Scientist: The target is large ribosomal subunit protein bL21 from Candidatus Levybacteria, possibly just one domain of it.

Target sequence: MEYAVVKLGGRQYKVSMGSIIEIDRISIKKDEEVILDDVLLWVSDGQVKIGKPILPNIKIKAKVIDHIKGDKIKVAKFKSKVRYRRAMGFRPLFTKLEIKKIEISPSDVKSIKSKKPLAKTK

Starting minibinder sequence: PPPVLHLDTERQQEQFIDIFMMVNEAMERGEPLGPARRAIRRLRASLSRRQRRELRAQVAVMLAAQ

This is the structural model for those sequences.
């Protein structure tokens, strides 16, 4: 079984082929592709590889499958900020990604540092 | 170069991944490593002597890299 850990938006996600992860909302449209290139860890055939700080030879293709709202969060201090607490529930916004492909180059290849990062998300 | 860690079962591999994520999160937040150390001890219990040496080396790399 093959596993990777990727860093996205300051969080870590454990992924494998076909995994679905929920990340903080991004402005990429449903059915569009996202490349995850901040791969911190790779496990394949029992062999563990740790990036320094990333594994530049590994790219992960994911697809936006949905944009959702999470469960309601109770925030006691925000009750004094009535402006929008009382009007509606407070639910964080997420995007669901499905891992479609994990692309691996030979590990001794000096790959071009991929273009920085999911920063184009809106 | 640090020795390569090989883990025989998917359970062991998942345990290491959880440890890796716990250590990174604790170091970023300045939190104690107690939970990660306990998880390392649990993983070590299922490893051979060679794998334990490999694990120790990888944990040292993980802590030094951050």
């Amino acid at each position: 079984m093959e596993y990777a850990v990727v860093k996205l938006g300051g969080r870590q996600y454990k992924v494998s082929m076909g995994s679905i992860i929920e990340i903080d909302r991004i402005s990429i449209k449903k059915d569009e592709e996202v490349i995850l290139d901040d791969v911190l860890l790779w496990v394949s055939d029992g062999q563990v590889k740790i990036g320094k700080p990333i594994l530049p030879n590994i790219k992960i293709k994911a697809k936006v499958i949905d944009h959702i709202k999470g469960d309601k969060i109770k925030v006691a201090k925000f009750k004094s900020k009535v402006r929008y607490r009382r009007a509606m529930g407070f639910r964080p916004l997420f995007t669901k990604l499905e891992i479609k492909k994990i692309e691996i180059s030979p590990s001794d290849v000096k790959s071009i540092k991929s273009k920085k990062p999911l920063a184009k998300t809106k | 170069p640090p020795p390569v860690l090989h883990l025989d079962t998917e359970r062991q591999q998942e345990q290491f991944i959880d440890i890796f994520m716990m250590v990174n999160e604790a170091m970023e937040r300045g939190e104690p490593l107690g939970p990660a150390r306990r998880a390392i001890r649990r993983l070590r219990a299922s490893l051979s002597r060679r794998q334990r040496r490999e694990l120790r080396a990888q944990v040292a790399v993980m802590l030094a890299a951050q």

Colleague: The complexes are computer models, so structures and binding outcomes alike are predictions, not measurements.

Scientist: Is predicted binding diminished in the variant with L5Y and E25I?

Colleague: Yes, diminished. Binder loop residue 5 keeps its backbone hydrogen bond with the target's V48, but the bulkier tyrosine rests against target I50, whereas leucine leans on V48 itself. Position 25, in the binder's first helix, only grazes target Q12 either way. Losing the leucine's fit may be the cost.

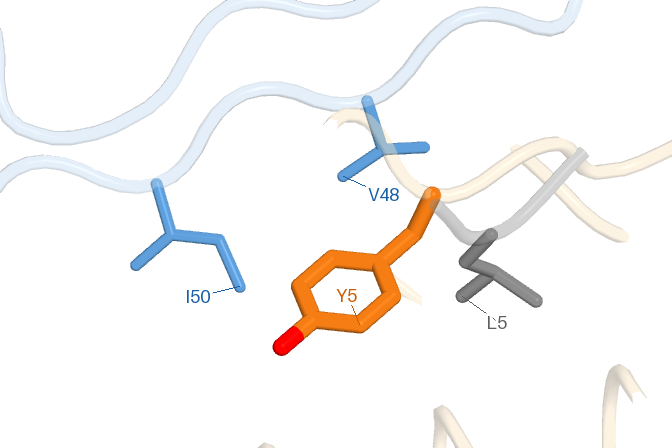
L5Y beside target V48 and I50, with the old side chain gray, the new one orange and target residues blue. Throughout, dashed lines are the polar contacts of just the one model drawn; the text follows the consensus of the predictions, so the two can differ.

Scientist: Would E10Y with F20L be expected to mature affinity?

Colleague: No, predicted affinity erodes sharply, and the variant has no reliable docked position. Both sites lie in the first helix. E10 only brushes target M1 and Y3, but F20 covers the target's hydrophobic V5, L40 and L41. I suspect the smaller leucine cannot fill that patch.

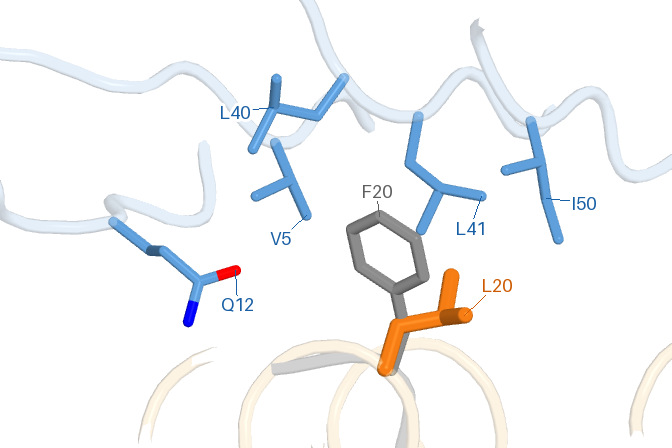
F20L, laid onto the earlier design's pose, with target V5, Q12, L40, L41 and I50.

Scientist: What is the expected binding outcome of L5P with E28R?

Colleague: Probably much diminished binding. Proline has no amide hydrogen to donate, and position 5 loses both its backbone bond and its close fit with target V48. Neighboring binder residues V4 and H6 slip off target Q47. In the first helix, arginine replaces a glutamate that skims target K7, so charge repulsion may contribute.

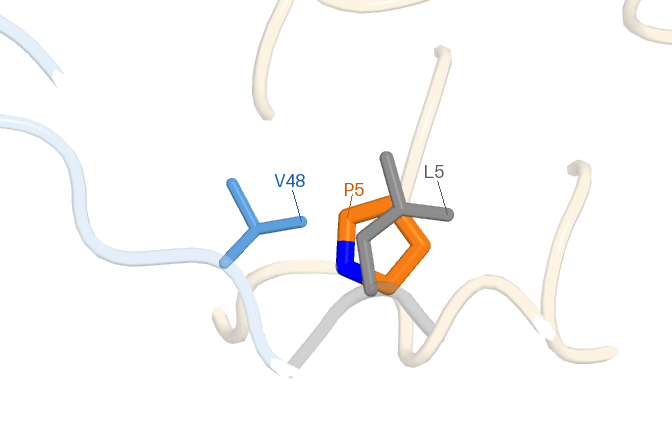
L5P next to target V48.

Scientist: Is the variant with E54A and V61I a stronger or weaker binder than the best design so far?

Colleague: Stronger, by prediction, so both mutations carry forward. They sit in the third helix, where neither original residue holds a steady target contact. A54 still has none, but I61 reaches target I50, and its extra carbon plausibly extends the hydrophobic interface. The binder's H6 also gains a hydrogen bond to the backbone of target D45 and a contact with G46.

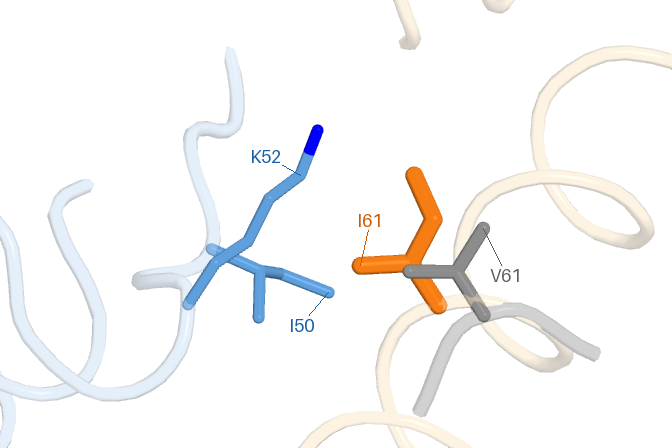
V61I with target I50 and K52.

Scientist: Weaker or stronger in the model: the binder with H6R and E25R?

Colleague: Stronger, and this becomes the best design so far. In the loop, R6 retains histidine's contacts with target D45 and G46, and hydrogen-bonds to target Q47, which histidine merely rests against. Arginine's long, donor-rich side chain seems suited to this polar edge. R25 still only grazes target Q12, while binder I61 now also touches target K52.

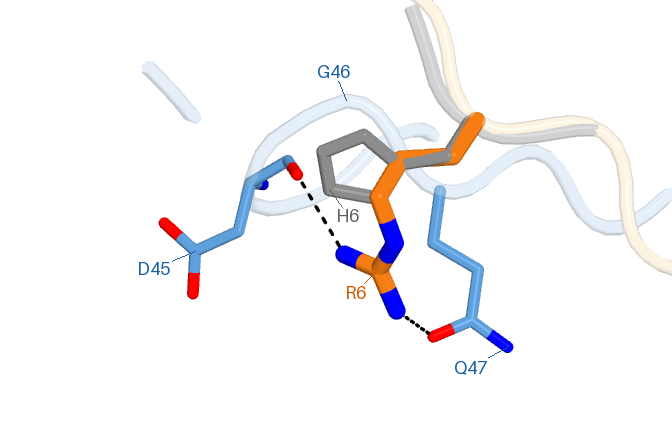
H6R with target D45, G46 and Q47.

Scientist: Relative to the best design so far, would R25E with I61E be expected to raise or lower binding?

Colleague: Lower it, most likely. E61 forms a salt bridge with target K52 but gives up isoleucine's contact with I50, and binder R6 lets go of target D45 and G46. Position 25 stays marginal. An exposed charge pair may be poor compensation for burying hydrophobic surface.

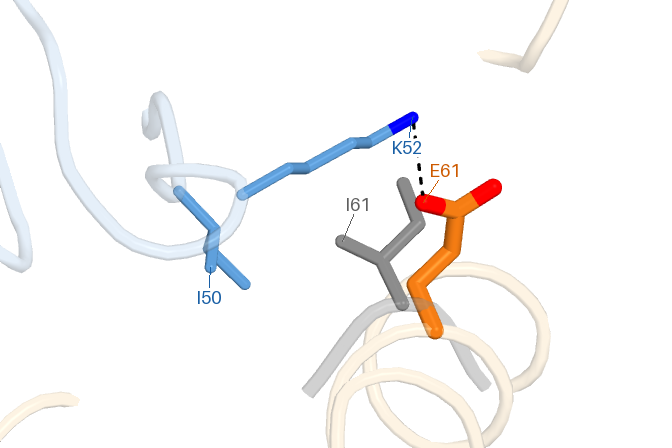
I61E with target I50 and K52.

Scientist: Is predicted binding diminished with E10D and Q13H?

Colleague: Yes, greatly. Position 10 touches target M1 with either acid. Nearby in the first helix, Q13 lies against target V43 and G46, whereas histidine trades V43 for M1. Binder I17 loses target L41 and V43, and binder M21 loses target K14. The rigid ring may unsettle how the helix sits.

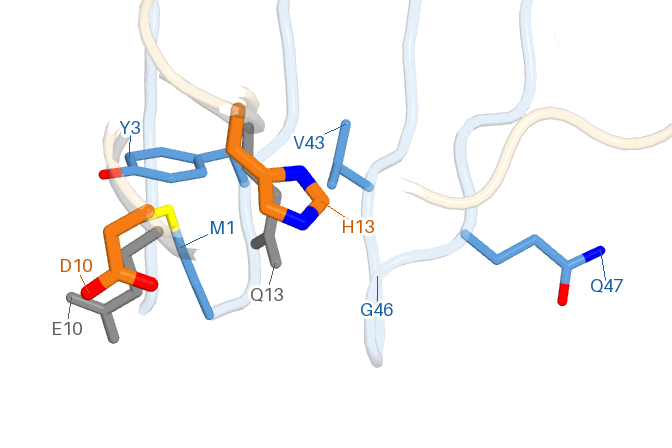
Q13H and E10D with target M1, Y3, V43, G46 and Q47.

Scientist: Would E10Y with E14Q count as an affinity-maturing change?

Colleague: Yes, predicted affinity improves, and both are kept. Position 10 moves from target M1 to Y3, pairing two aromatic side chains. One helical turn along, position 14 switches its hydrogen bond from target Y3 to target K14. Either could be responsible. Since tyrosine is tolerated here, F20L looks the likelier cause of the earlier loss with E10Y.

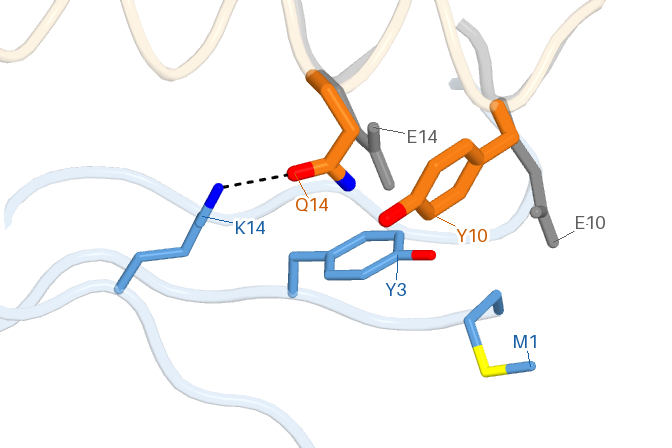
E14Q and E10Y with target M1, Y3 and K14.

Scientist: What binding outcome is expected from R6Y with I17K?

Colleague: Probably far poorer binding, with no dependable pose. R6 by now hydrogen-bonds only to target Q47, but I17, midway along the first helix, nestles among target Y3, K14, L41 and V43. Lysine would put a positive charge in a largely hydrophobic site beside another lysine, making it my main suspect.

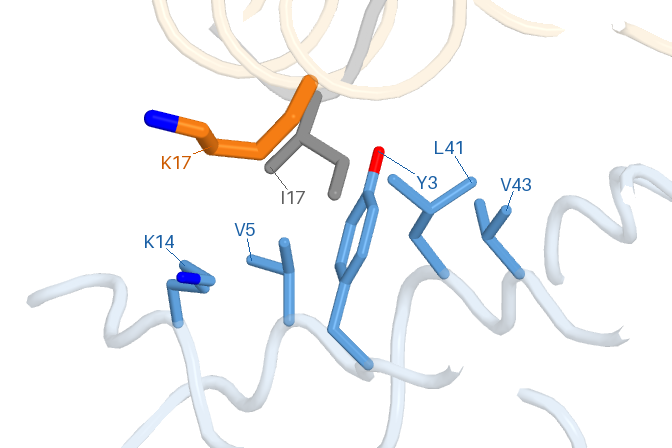
I17K with target Y3, V5, K14, L41 and V43.

Scientist: Is the variant with R6F and Q14E predicted to bind more strongly or weakly than the best design so far?

Colleague: More weakly. Phenylalanine touches target Q47 but cannot replace arginine's hydrogen bond. Binder E14 loses the bond to target K14, despite its complementary charge, and only brushes Y3. A new contact between binder L7 and target V48 apparently cannot offset those polar losses.

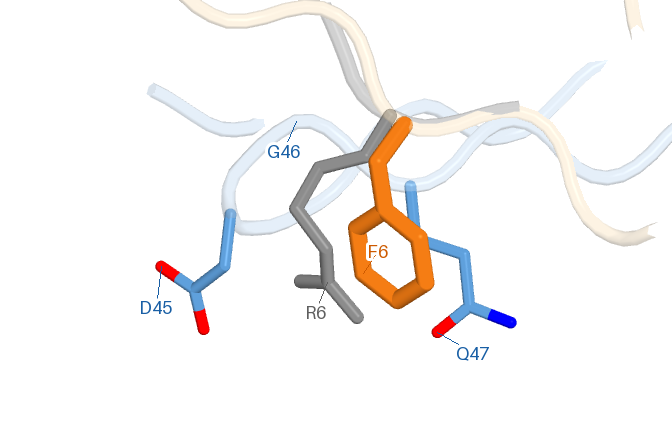
R6F with target D45, G46 and Q47.

Scientist: Weaker or stronger: the binder with F16M and I17M?

Colleague: Much weaker, the prediction says. F16, in the first helix, spans target L41 and V48, while methionine reaches only V48. M17 keeps target Y3 and K14 and adds V5, but leaves L41 and V43. Both positions thus abandon L41, suggesting that shape matters here as well as hydrophobicity.

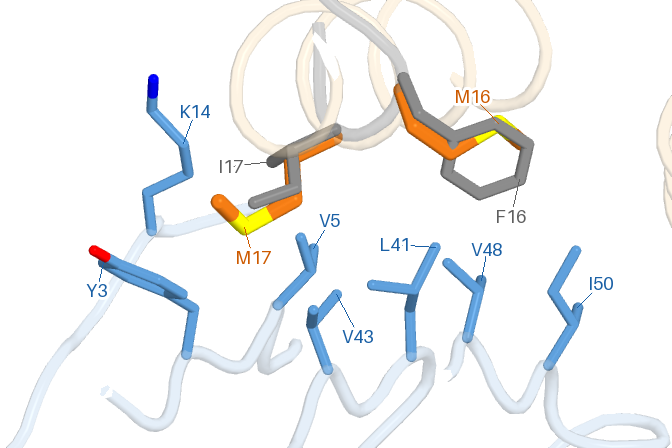
I17M and F16M with target Y3, V5, K14, L41, V43, V48 and I50.

Scientist: Would E28I with Q66E be expected to raise or lower binding?

Colleague: Lower it, most likely. In the best design so far, E28 forms a salt bridge with target K7, whereas isoleucine makes no lasting contact. Position 66, at the binder's C-terminus, has no steady partner before or after, so the lost charge pair is the simplest explanation.

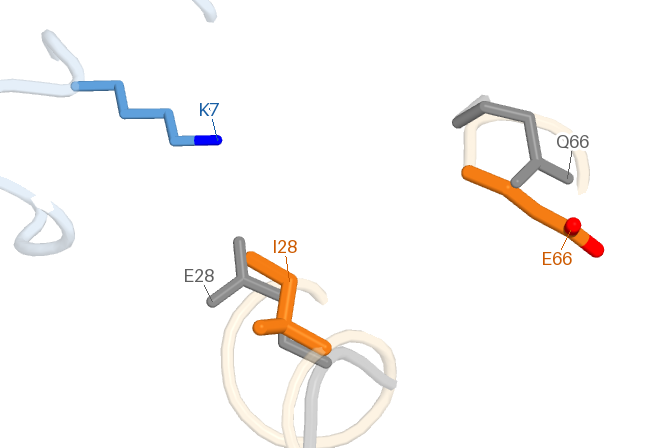
E28I and Q66E, with target K7.

Scientist: Does the model show diminished binding with L5V and F16H?

Colleague: Yes, severely, and it finds no convincing placement. Both original side chains press against target V48, and F16 also covers L41. Valine is shorter than leucine and histidine more polar than phenylalanine, so together they may strip this patch of its hydrophobic cover.

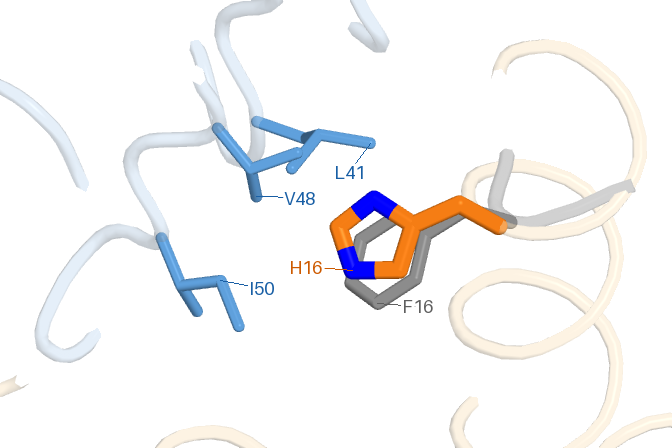
F16H, laid onto the earlier design's pose, with target L41, V48 and I50.

Scientist: Would L5Y with F20V be expected to mature affinity?

Colleague: No, predicted affinity falls steeply, and the docking becomes uncertain. The earlier L5Y variant stays docked, which points toward F20V. Like leucine, valine is probably too small to replace the ring over target V5, L40 and L41.

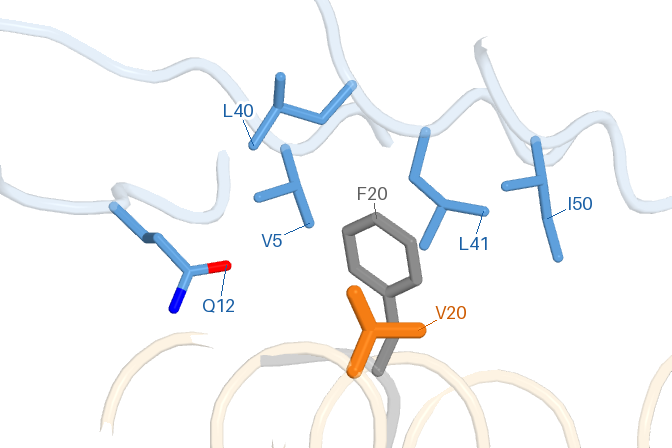
F20V, laid onto the earlier design's pose, with target V5, Q12, L40, L41 and I50.

Scientist: What is the expected outcome of D18E with E28D?

Colleague: Probably unchanged binding, and neither is adopted. D28 preserves the salt bridge with target K7, suggesting that charge matters more than length there. Position 18, in the first helix, loses only a glancing contact with target K14. Binder I17 loses touch with target L41, without an evident net penalty.

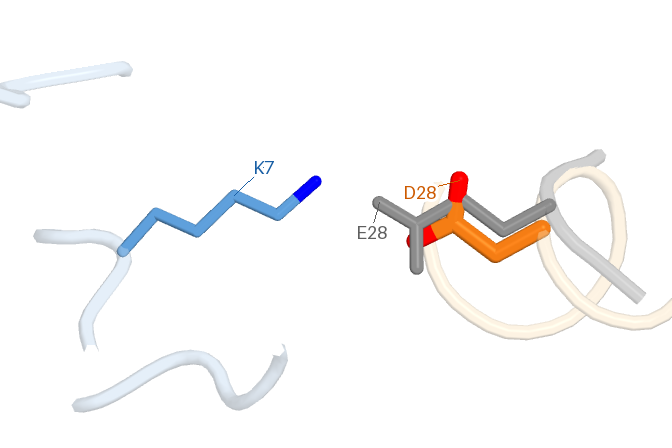
E28D with target K7.

Scientist: Is the variant with L7V and I17M a stronger or weaker binder than the best design so far?

Colleague: It is predicted to be weaker. In the loop, V7 keeps leucine's backbone hydrogen bond with target G46 and also nestles against that residue. M17 retains isoleucine's partners, target Y3, K14, L41 and V43, and adds V5. The contacts don't explain the decline, though ordering a flexible methionine may carry a cost.

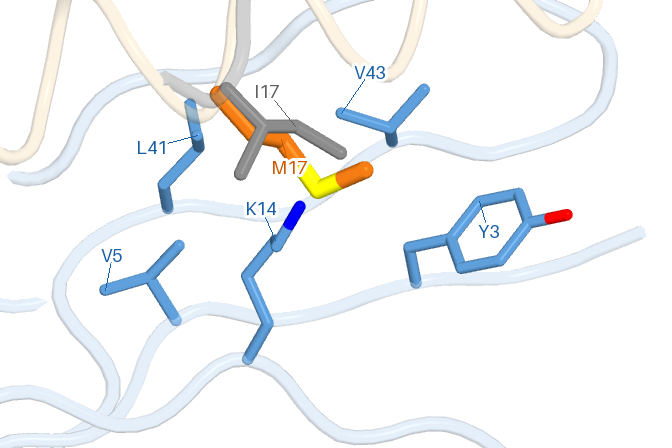
I17M with target Y3, V5, K14, L41 and V43.

Scientist: Weaker or stronger: the binder with L5I and E28Y?

Colleague: Far weaker, as modeled. I5 keeps both the backbone bond and the side-chain contact with target V48, but Y28 only skims target K7, with no salt bridge. Binder R6 also loses its bond to target Q47, and binder I61 leaves target I50. The disruption is widespread and cannot be pinned on either mutation.

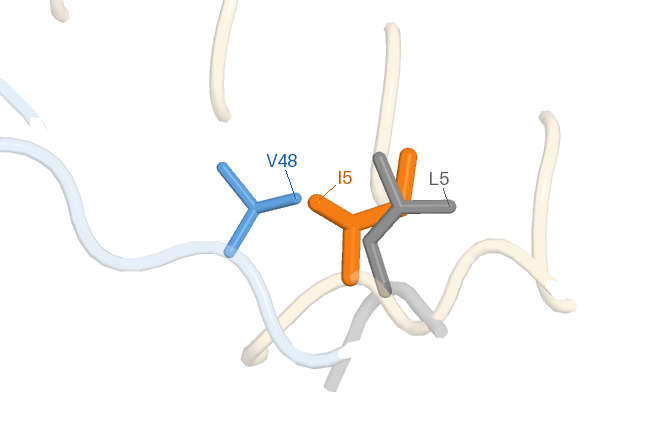
L5I next to target V48.

Scientist: Would V4M with I61S be expected to raise or lower binding?

Colleague: Lower it, most likely. Loop position 4 touches target Q47 with either side chain. The small, polar S61 loses target I50 and only brushes K52, although binder L7 gains target V48. As with glutamate at 61, uncovering I50 is the probable cost.

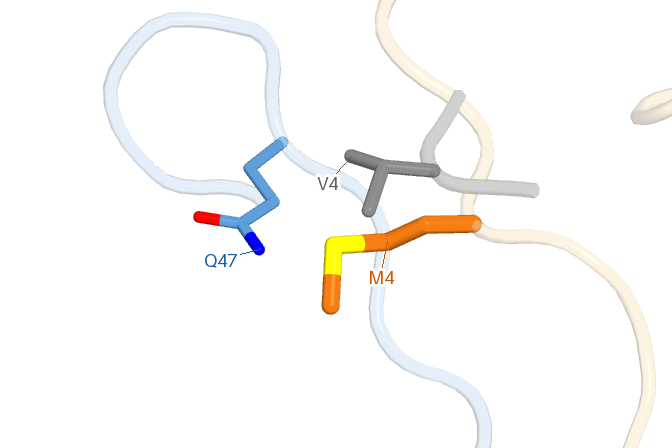
V4M next to target Q47.

Scientist: Which design is best overall?

Colleague: The one carrying H6R, E10Y, E14Q, E25R, E54A and V61I. It is predicted to bind far better than the start, with a confidently modeled interface.

Final sequence: PPPVLRLDTYRQQQQFIDIFMMVNRAMERGEPLGPARRAIRRLRASLSRRQRRALRAQVAIMLAAQ

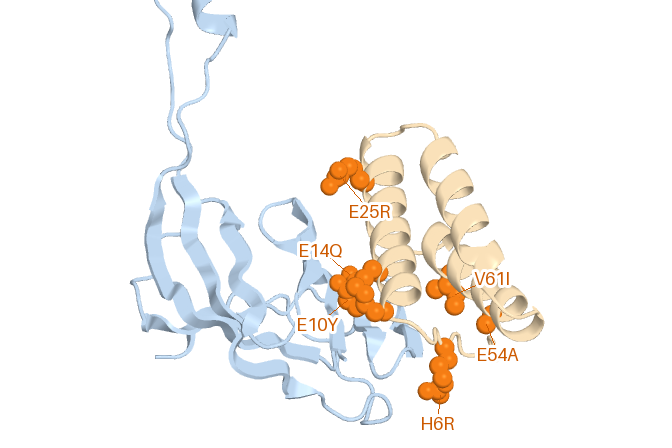
The whole final complex, with the target pale blue, the binder pale orange and side chains that differ from the start as orange spheres.

Scientist: What does this target want from a binder?

Colleague: The predictions favor well-fitted hydrophobic side chains across its strands. Binder F16, I17 and F20 form the core, converging on target L41 and reaching V48, V43 and V5, with Q13 and M21 alongside. I61 extends that cover to target I50. In the binder's loop, L5 and L7 make backbone hydrogen bonds with target V48 and G46, and leucine remains the preferred side chain at 5.

Around the core, they favor binder Y10 against target Y3, hydrogen bonds from binder R6, Q14 and N24 to target Q47, K14 and Q12 respectively, and an acid at 28 facing target K7.

They disfavor smaller residues at 20, methionine or polar replacements at 16 and 17, histidine at 13, proline at 5, aromatics at 6, polar residues at 61 and loss of the charge at 28. Because the mutations come in pairs, these individual preferences remain inferences.